Target sequence, from a U2 snRNP-associated SURP motif-containing protein-like protein: TLCIALVKVVIPTERPLLQLIHRMIEFVVREGPMFEAMIMNREINNPMFRFLFENQSPAHVYYRWRLYSILQGETPTRWRTDEFRMFKNGSWWRPPPINPYLQGMPEELAPQVEHHIPKKGQLSE

Starting binder, a nanobody: QVQLVESGGGLVQPGGSLRLSCAASGIIFPFSTMGWYRQAPGKQRELVARSISVGRTEYADSVKGRFTISRDNDKSTVYLQMNSLKPEDTAVYYCNILHLIGDGSGYESSWGQGTQVTVSS

Predicted complex (target, then binder):
């Protein structure tokens, strides 16, 4: 089959897009997969939400990875960087690099990052 | 393709217990909604229990306190522990998973073939 391809995750540079992706993740984590399914159904023709549907685009790849990362308890500044299989039986994924100065440091030497999973917020544009 | 296989149904006396299992196979994103529905003859299929997300479950009023849904994400398996069974629980029980399509472009529901639960003296 063709499931061997490596998916490389790149963080988007456009701030409005990044903010929307993170807002969407906040709602999906709180409400569950049915919320994501509902938004996909409702917004299929909305250009603002194209990142949900263009599955090979860098924005979609980042969204999917960050959602998984947050669900695993990772933070905006600390996440695993080794390649892994996100979908069971699926392709390998390579997370984006982290600032090397902070990665691999003993915990007492690294800046403390507060874990915060947003419980509120709306996709209001 | 996601395929679902249920097991654990059978005949049991009122007040008895059964544990249903549903194993999913295929390419599965580990963030999905899994649940159990049931359908008695001549009636519409109805929700019994749903595991929406981490720590969030939903139960039909008629089974609250008697049924417990649980899941093992490593095995892609969802369970329904059914205690204090009543004749009105008699139905075919179906497993459902709302899952991301393998290319990430949307969601679909996959259903099992069902397992019969009969509660009769």

The site is largely helical. The binder's CDR1 loop lies against a greasy patch around target L67, Y68 and F87, CDR2 reaches target E31, and CDR3 covers target E36, M40 and N55. Residues are numbered sequentially along each chain, not by an antibody scheme. All structures and outcomes here are computed, not measured.

## Step 1: S53I

Binder S53, in CDR2, only grazes target G32. Is the S53I variant a stronger binder than the starting sequence?

Prediction: No, about equivalent. Isoleucine rests on target G32 and P33, but the pose shifts and CDR1 loses contacts, including a backbone hydrogen bond to target K88. Gains and losses may cancel, and the start remains the parent sequence.

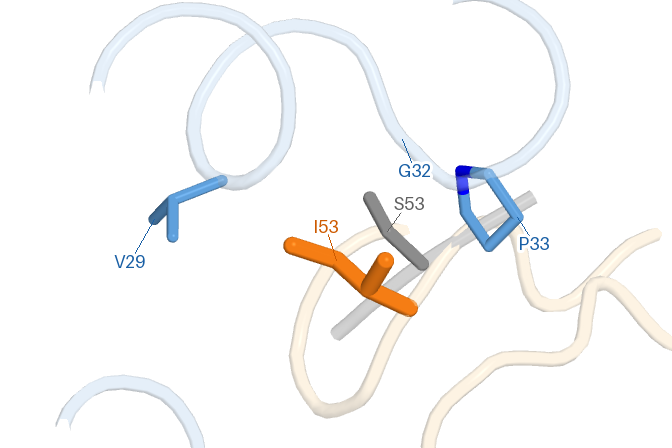
S53I beside target V29, G32 and P33, with the old side chain gray, the new one orange and target residues blue. These views use one predicted model apiece and draw its polar contacts as dashes; some don't hold up in repeat predictions, and the text doesn't count them.

## Step 2: Y107I

In CDR3, binder Y107 lies across target P33, E36, A37 and M40 and hydrogen-bonds to E36. How does Y107I compare with the parent sequence?

Prediction: It probably underperforms by a wide margin. No reliable pose emerges, perhaps because isoleucine offers neither a broad ring nor a hydroxyl.

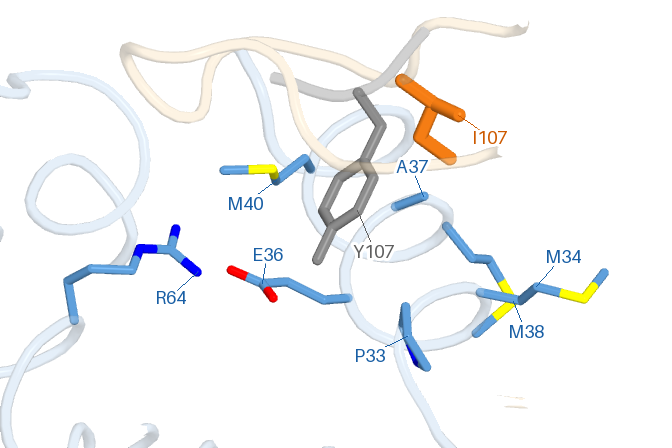
Y107I overlaid on the parent's pose, near target P33, E36, A37 and M40.

## Step 3: F31M

Binder F31, in CDR1, touches target V28, G32, P33 and L71. In what direction, if any, would F31M move binding?

Prediction: Upward, so F31M joins the parent sequence. The pose shifts, setting methionine against target R64, L67, Y68 and L71. Binder I28 trades its backbone hydrogen bond with target K88 for packing against Y68, M86 and F87. A flexible side chain may let the loop settle more snugly into this patch.

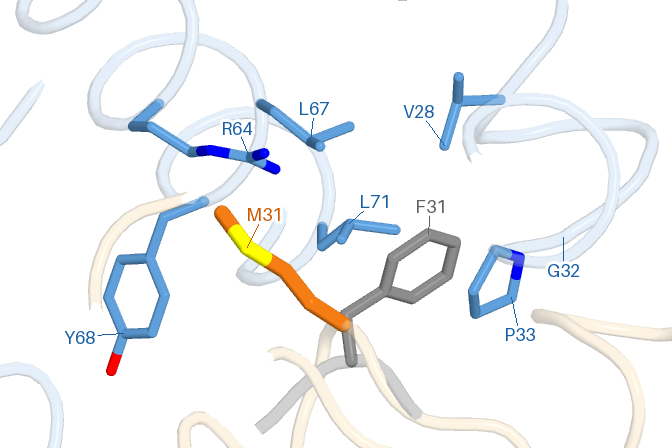
F31M among target V28, P33, R64, L67, Y68 and L71.

## Step 4: I52P

Binder I52, in CDR2, brushes target E31, G32 and P33. Would I52P hurt how the binder sticks?

Prediction: Yes, it should hurt badly. The complex has no dependable pose. Proline restricts the backbone and removes an amide hydrogen, so it may distort CDR2.

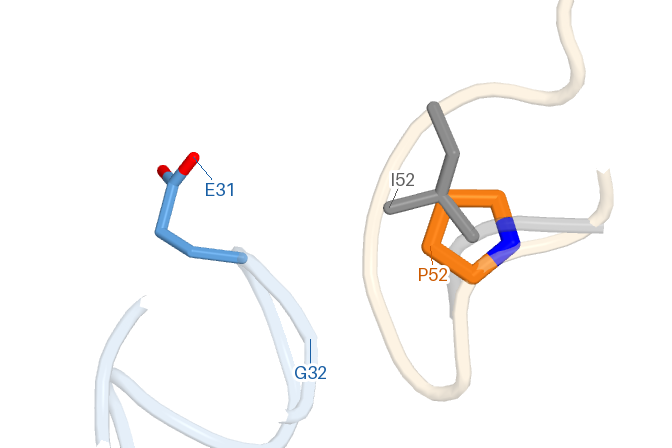
I52P placed on the parent's pose, next to target E31 and G32.

## Step 5: R56L

Binder R56, also in CDR2, forms a salt bridge with target E31. Should R56L bind worse than the parent sequence?

Prediction: Yes, worse. Leucine merely skims target R30, and binder S53 loses a hydrogen bond to that residue's backbone. Removing the charge pair is the likely cost.

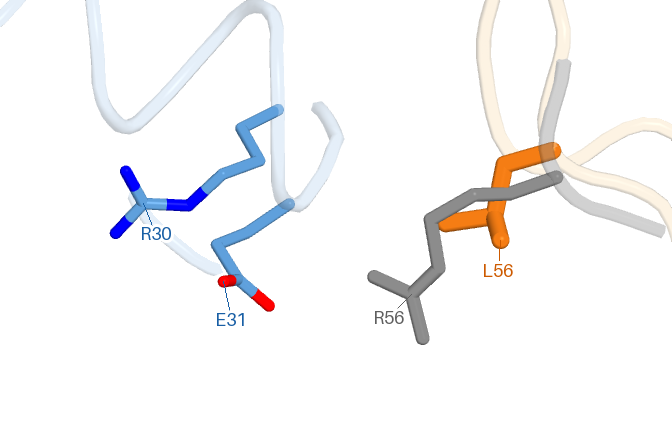
R56L with target R30 and E31.

## Step 6: R56K/Y107W

Binder R56 pairs with target E31, while binder Y107 contacts target P33, E36 and A37. Where does R56K/Y107W stand relative to the parent sequence?

Prediction: Far behind, without a trustworthy pose. Lysine keeps the charge, whereas tryptophan adds bulk and drops the hydroxyl, but this step cannot separate their effects.

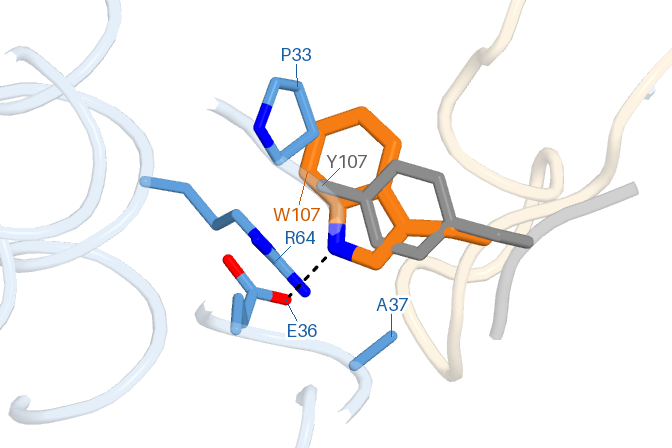
Y107W near target P33, E36, A37 and R64.

## Step 7: S105T

Binder S105, in CDR3, makes only glancing contact with target N55. Is S105T a stronger binder than the parent sequence?

Prediction: Yes, stronger, and the mutation is kept. Threonine nestles against target F53 and N55. Its extra methyl group plausibly fills a small gap while the hydroxyl is preserved.

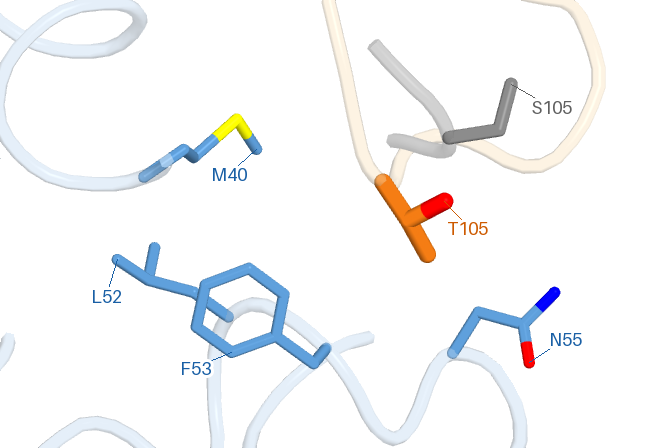
S105T beside target M40, L52, F53 and N55.

## Step 8: I28V/L100S

Binder I28 sits against target Y68, M86 and F87, and binder L100, in CDR3, leans on target R64. How does I28V/L100S affect the binder?

Prediction: It probably falls far short of the parent sequence. No convincing pose is found. Both mutations remove nonpolar surface, and either could be responsible.

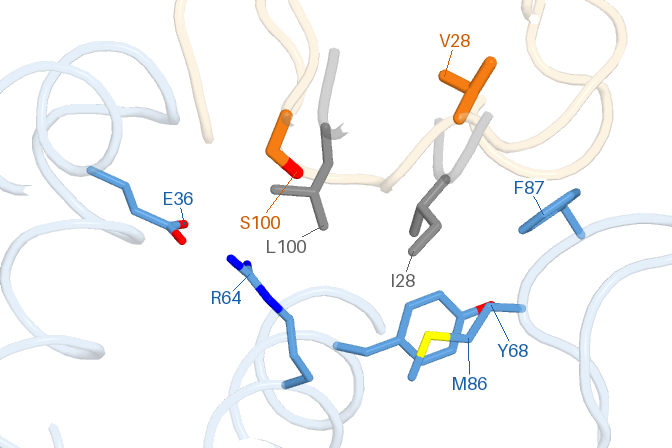
I28V/L100S overlaid on the parent's pose, with target R64, Y68, M86 and F87.

## Step 9: I28V

I28V alone trims one carbon from the binder side chain facing target Y68, M86 and F87. Which way, if any, would binding move?

Prediction: Sharply downward. Valine touches the same residues, and binder S53 even gains a hydrogen bond to the backbone of target V29. The contacts do not explain this drop.

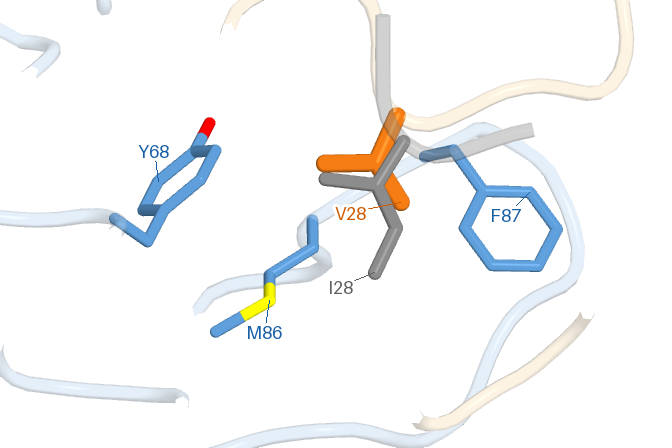
I28V against target Y68, M86 and F87.

## Step 10: G106W

Binder G106, in CDR3, lies just within reach of target M40. Would G106W hurt binding?

Prediction: Yes, severely, leaving no credible pose. There may be no room for tryptophan, or the loop may need a backbone shape that favors glycine.

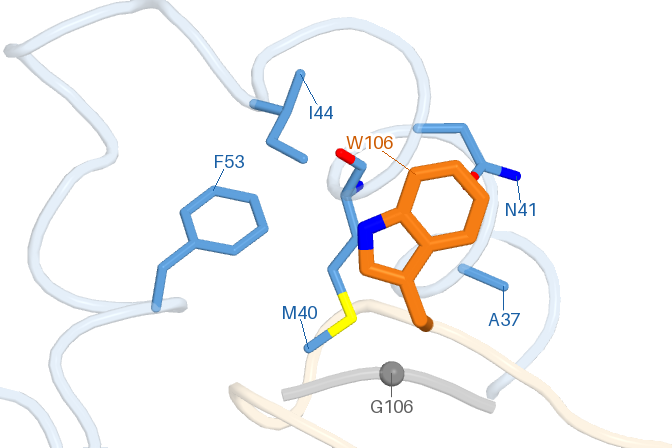
G106W placed on the parent's pose, near target A37, M40, N41, I44 and F53.

## Step 11: I28A

I28A puts a lone methyl group where the binder's isoleucine meets target Y68, M86 and F87. Should it bind worse than the parent sequence?

Prediction: Yes, much worse. Alanine reaches only target F87. Binder M31 picks up target L71, but that apparently cannot replace the lost packing.

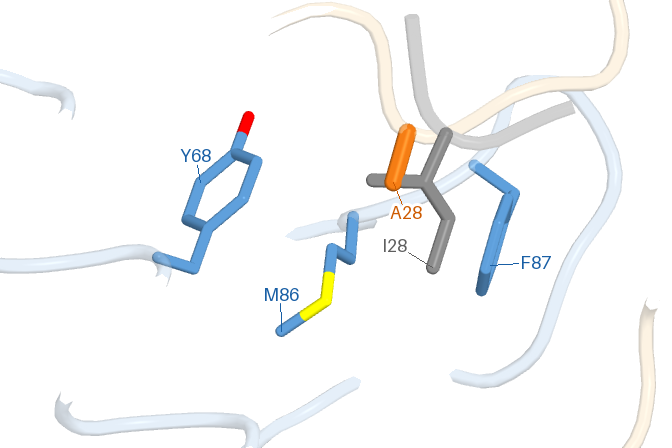
I28A facing target Y68, M86 and F87.

## Step 12: G55R/D103S

Binder G55, in CDR2, has no consistent target contact, and binder D103, in CDR3, hydrogen-bonds through its backbone to target N55. Where does G55R/D103S stand against the parent sequence?

Prediction: Ahead, and both mutations carry forward. Arginine finds no regular partner and serine keeps the backbone bond, while binder T33 and L98 lose contact with target P33 and M34, respectively. These contacts leave the gain unexplained. A more positive net charge might help, but neither mutation can be credited alone.

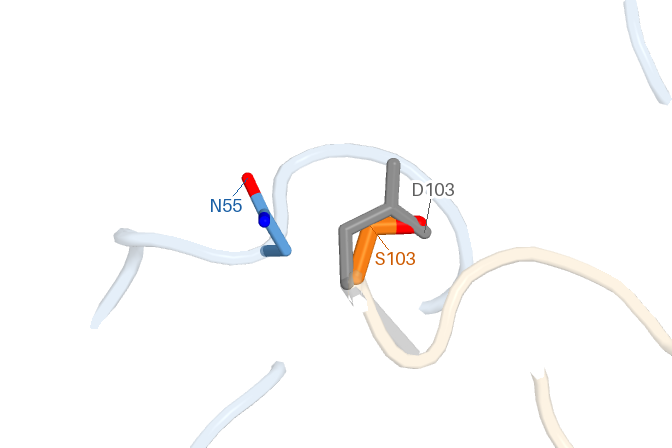
D103S beside target N55.

## Step 13: R56K

Binder R56 still forms its salt bridge with target E31. Is R56K alone a stronger binder than the parent sequence?

Prediction: No, equivalent, so arginine stays. Lysine keeps the bridge, and binder L98 regains target M34. Positive charge seems to be what counts. This points to Y107W as the problem in step 6, although the parent sequence differs.

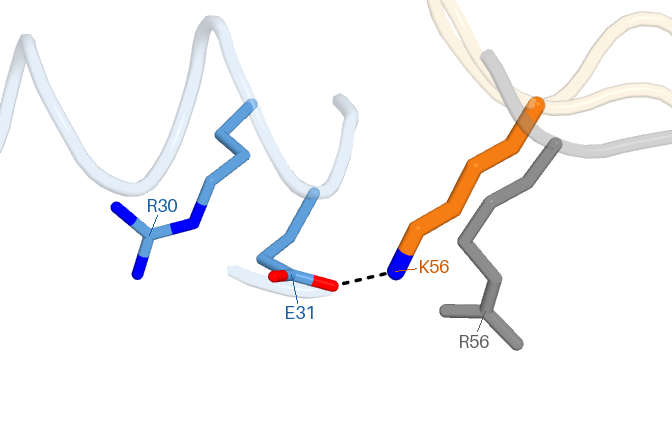
R56K with target R30 and E31.

## Step 14: S53K

Binder S53 now lightly touches target R30 and G32. How does S53K compare with the parent sequence?

Prediction: It probably underperforms heavily. The binder cannot be placed with confidence. A long, charged side chain may be crowded here, or repelled by target R30.

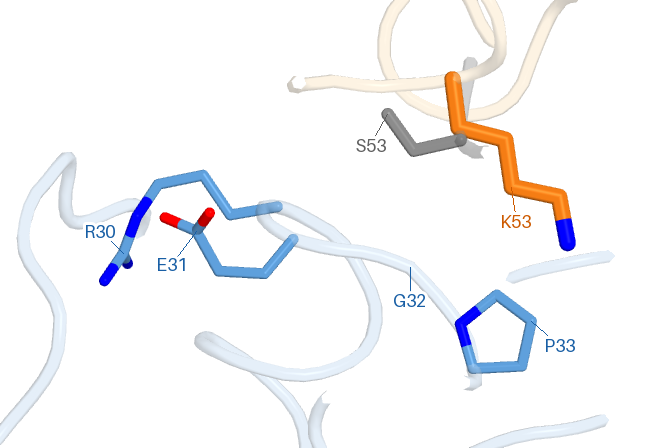
S53K near target R30, E31, G32 and P33.

## Step 15: I28F/T33S

In CDR1, binder I28 contacts target Y68, M86 and F87, and binder T33 rests on target M34. In what direction, if any, would I28F/T33S move binding?

Prediction: Steeply downward. Phenylalanine retains only target F87, and serine touches target P33 instead of M34. Binder L98 gains target M34, but binder M31 loses target R64. The ring may fit poorly, though serine could share the blame.

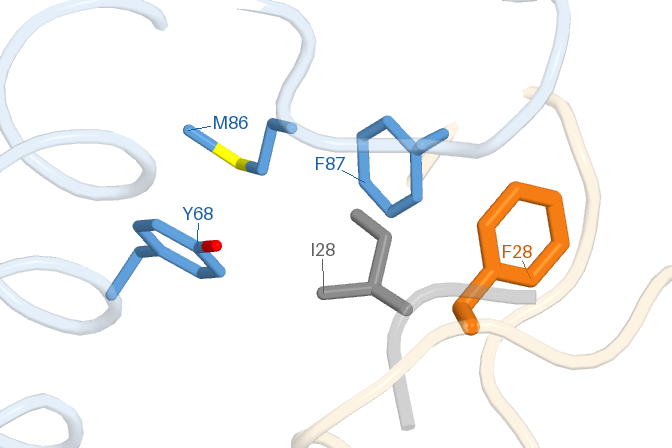
I28F beside target Y68, M86 and F87.

## Step 16: T33V/S53I

Binder T33 meets target M34, while binder S53 skirts target R30 and G32. Would T33V/S53I hurt how the binder sticks?

Prediction: Yes, a great deal. Valine contacts target P33 rather than M34, isoleucine lies against target P33 and L71, and binder L98 picks up target M34. Since S53I is neutral in step 1, losing threonine's hydroxyl is a suspect, but the pose has changed since then and neither mutation is isolated.

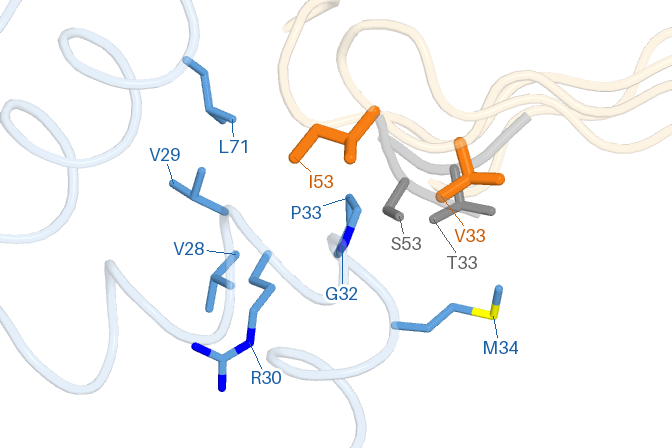
T33V/S53I among target R30, G32, P33, M34 and L71.

## Step 17: Y107G

Binder Y107 spans target P33, E36, A37 and M40, with its hydrogen bond to E36. Should Y107G bind worse than the parent sequence?

Prediction: Yes, far worse, with no well-defined pose. Removing the side chain presumably costs both the packing and the hydrogen bond.

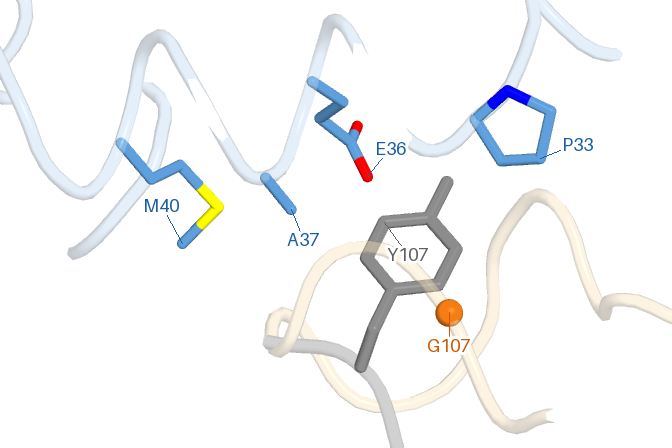
Y107G with target P33, E36, A37 and M40.

## What this target wants

The best design carries F31M/G55R/D103S/S105T: QVQLVESGGGLVQPGGSLRLSCAASGIIFPMSTMGWYRQAPGKQRELVARSISVRRTEYADSVKGRFTISRDNDKSTVYLQMNSLKPEDTAVYYCNILHLIGSGTGYESSWGQGTQVTVSS

It is predicted to bind far better than the start, with a confidently modelled interface.

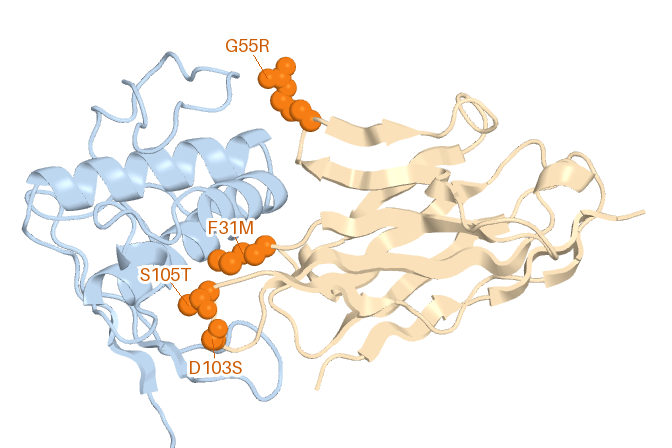
The final complex, with the target pale blue, the binder pale orange and side chains that differ from the start as orange spheres.

The predictions favor closely fitted nonpolar side chains in CDR1: methionine at binder position 31 against target R64, L67 and Y68, and isoleucine at 28 against target Y68, M86 and F87. In CDR2, they favor a positive charge at 56, either arginine or lysine, opposite target E31. In CDR3, they favor tyrosine at 107, for its packing and hydrogen bond at target E36, and threonine at 105 against target F53 and N55. G55R/D103S is supported only as a pair.

They argue against shrinking binder I28, replacing Y107 or removing the charge at 56, and against proline at 52, lysine at 53 or tryptophan at 106, even though the original residues at those three positions hardly touch the target. Binder T33 and L100 also look safest left alone, although that evidence comes only from paired mutations.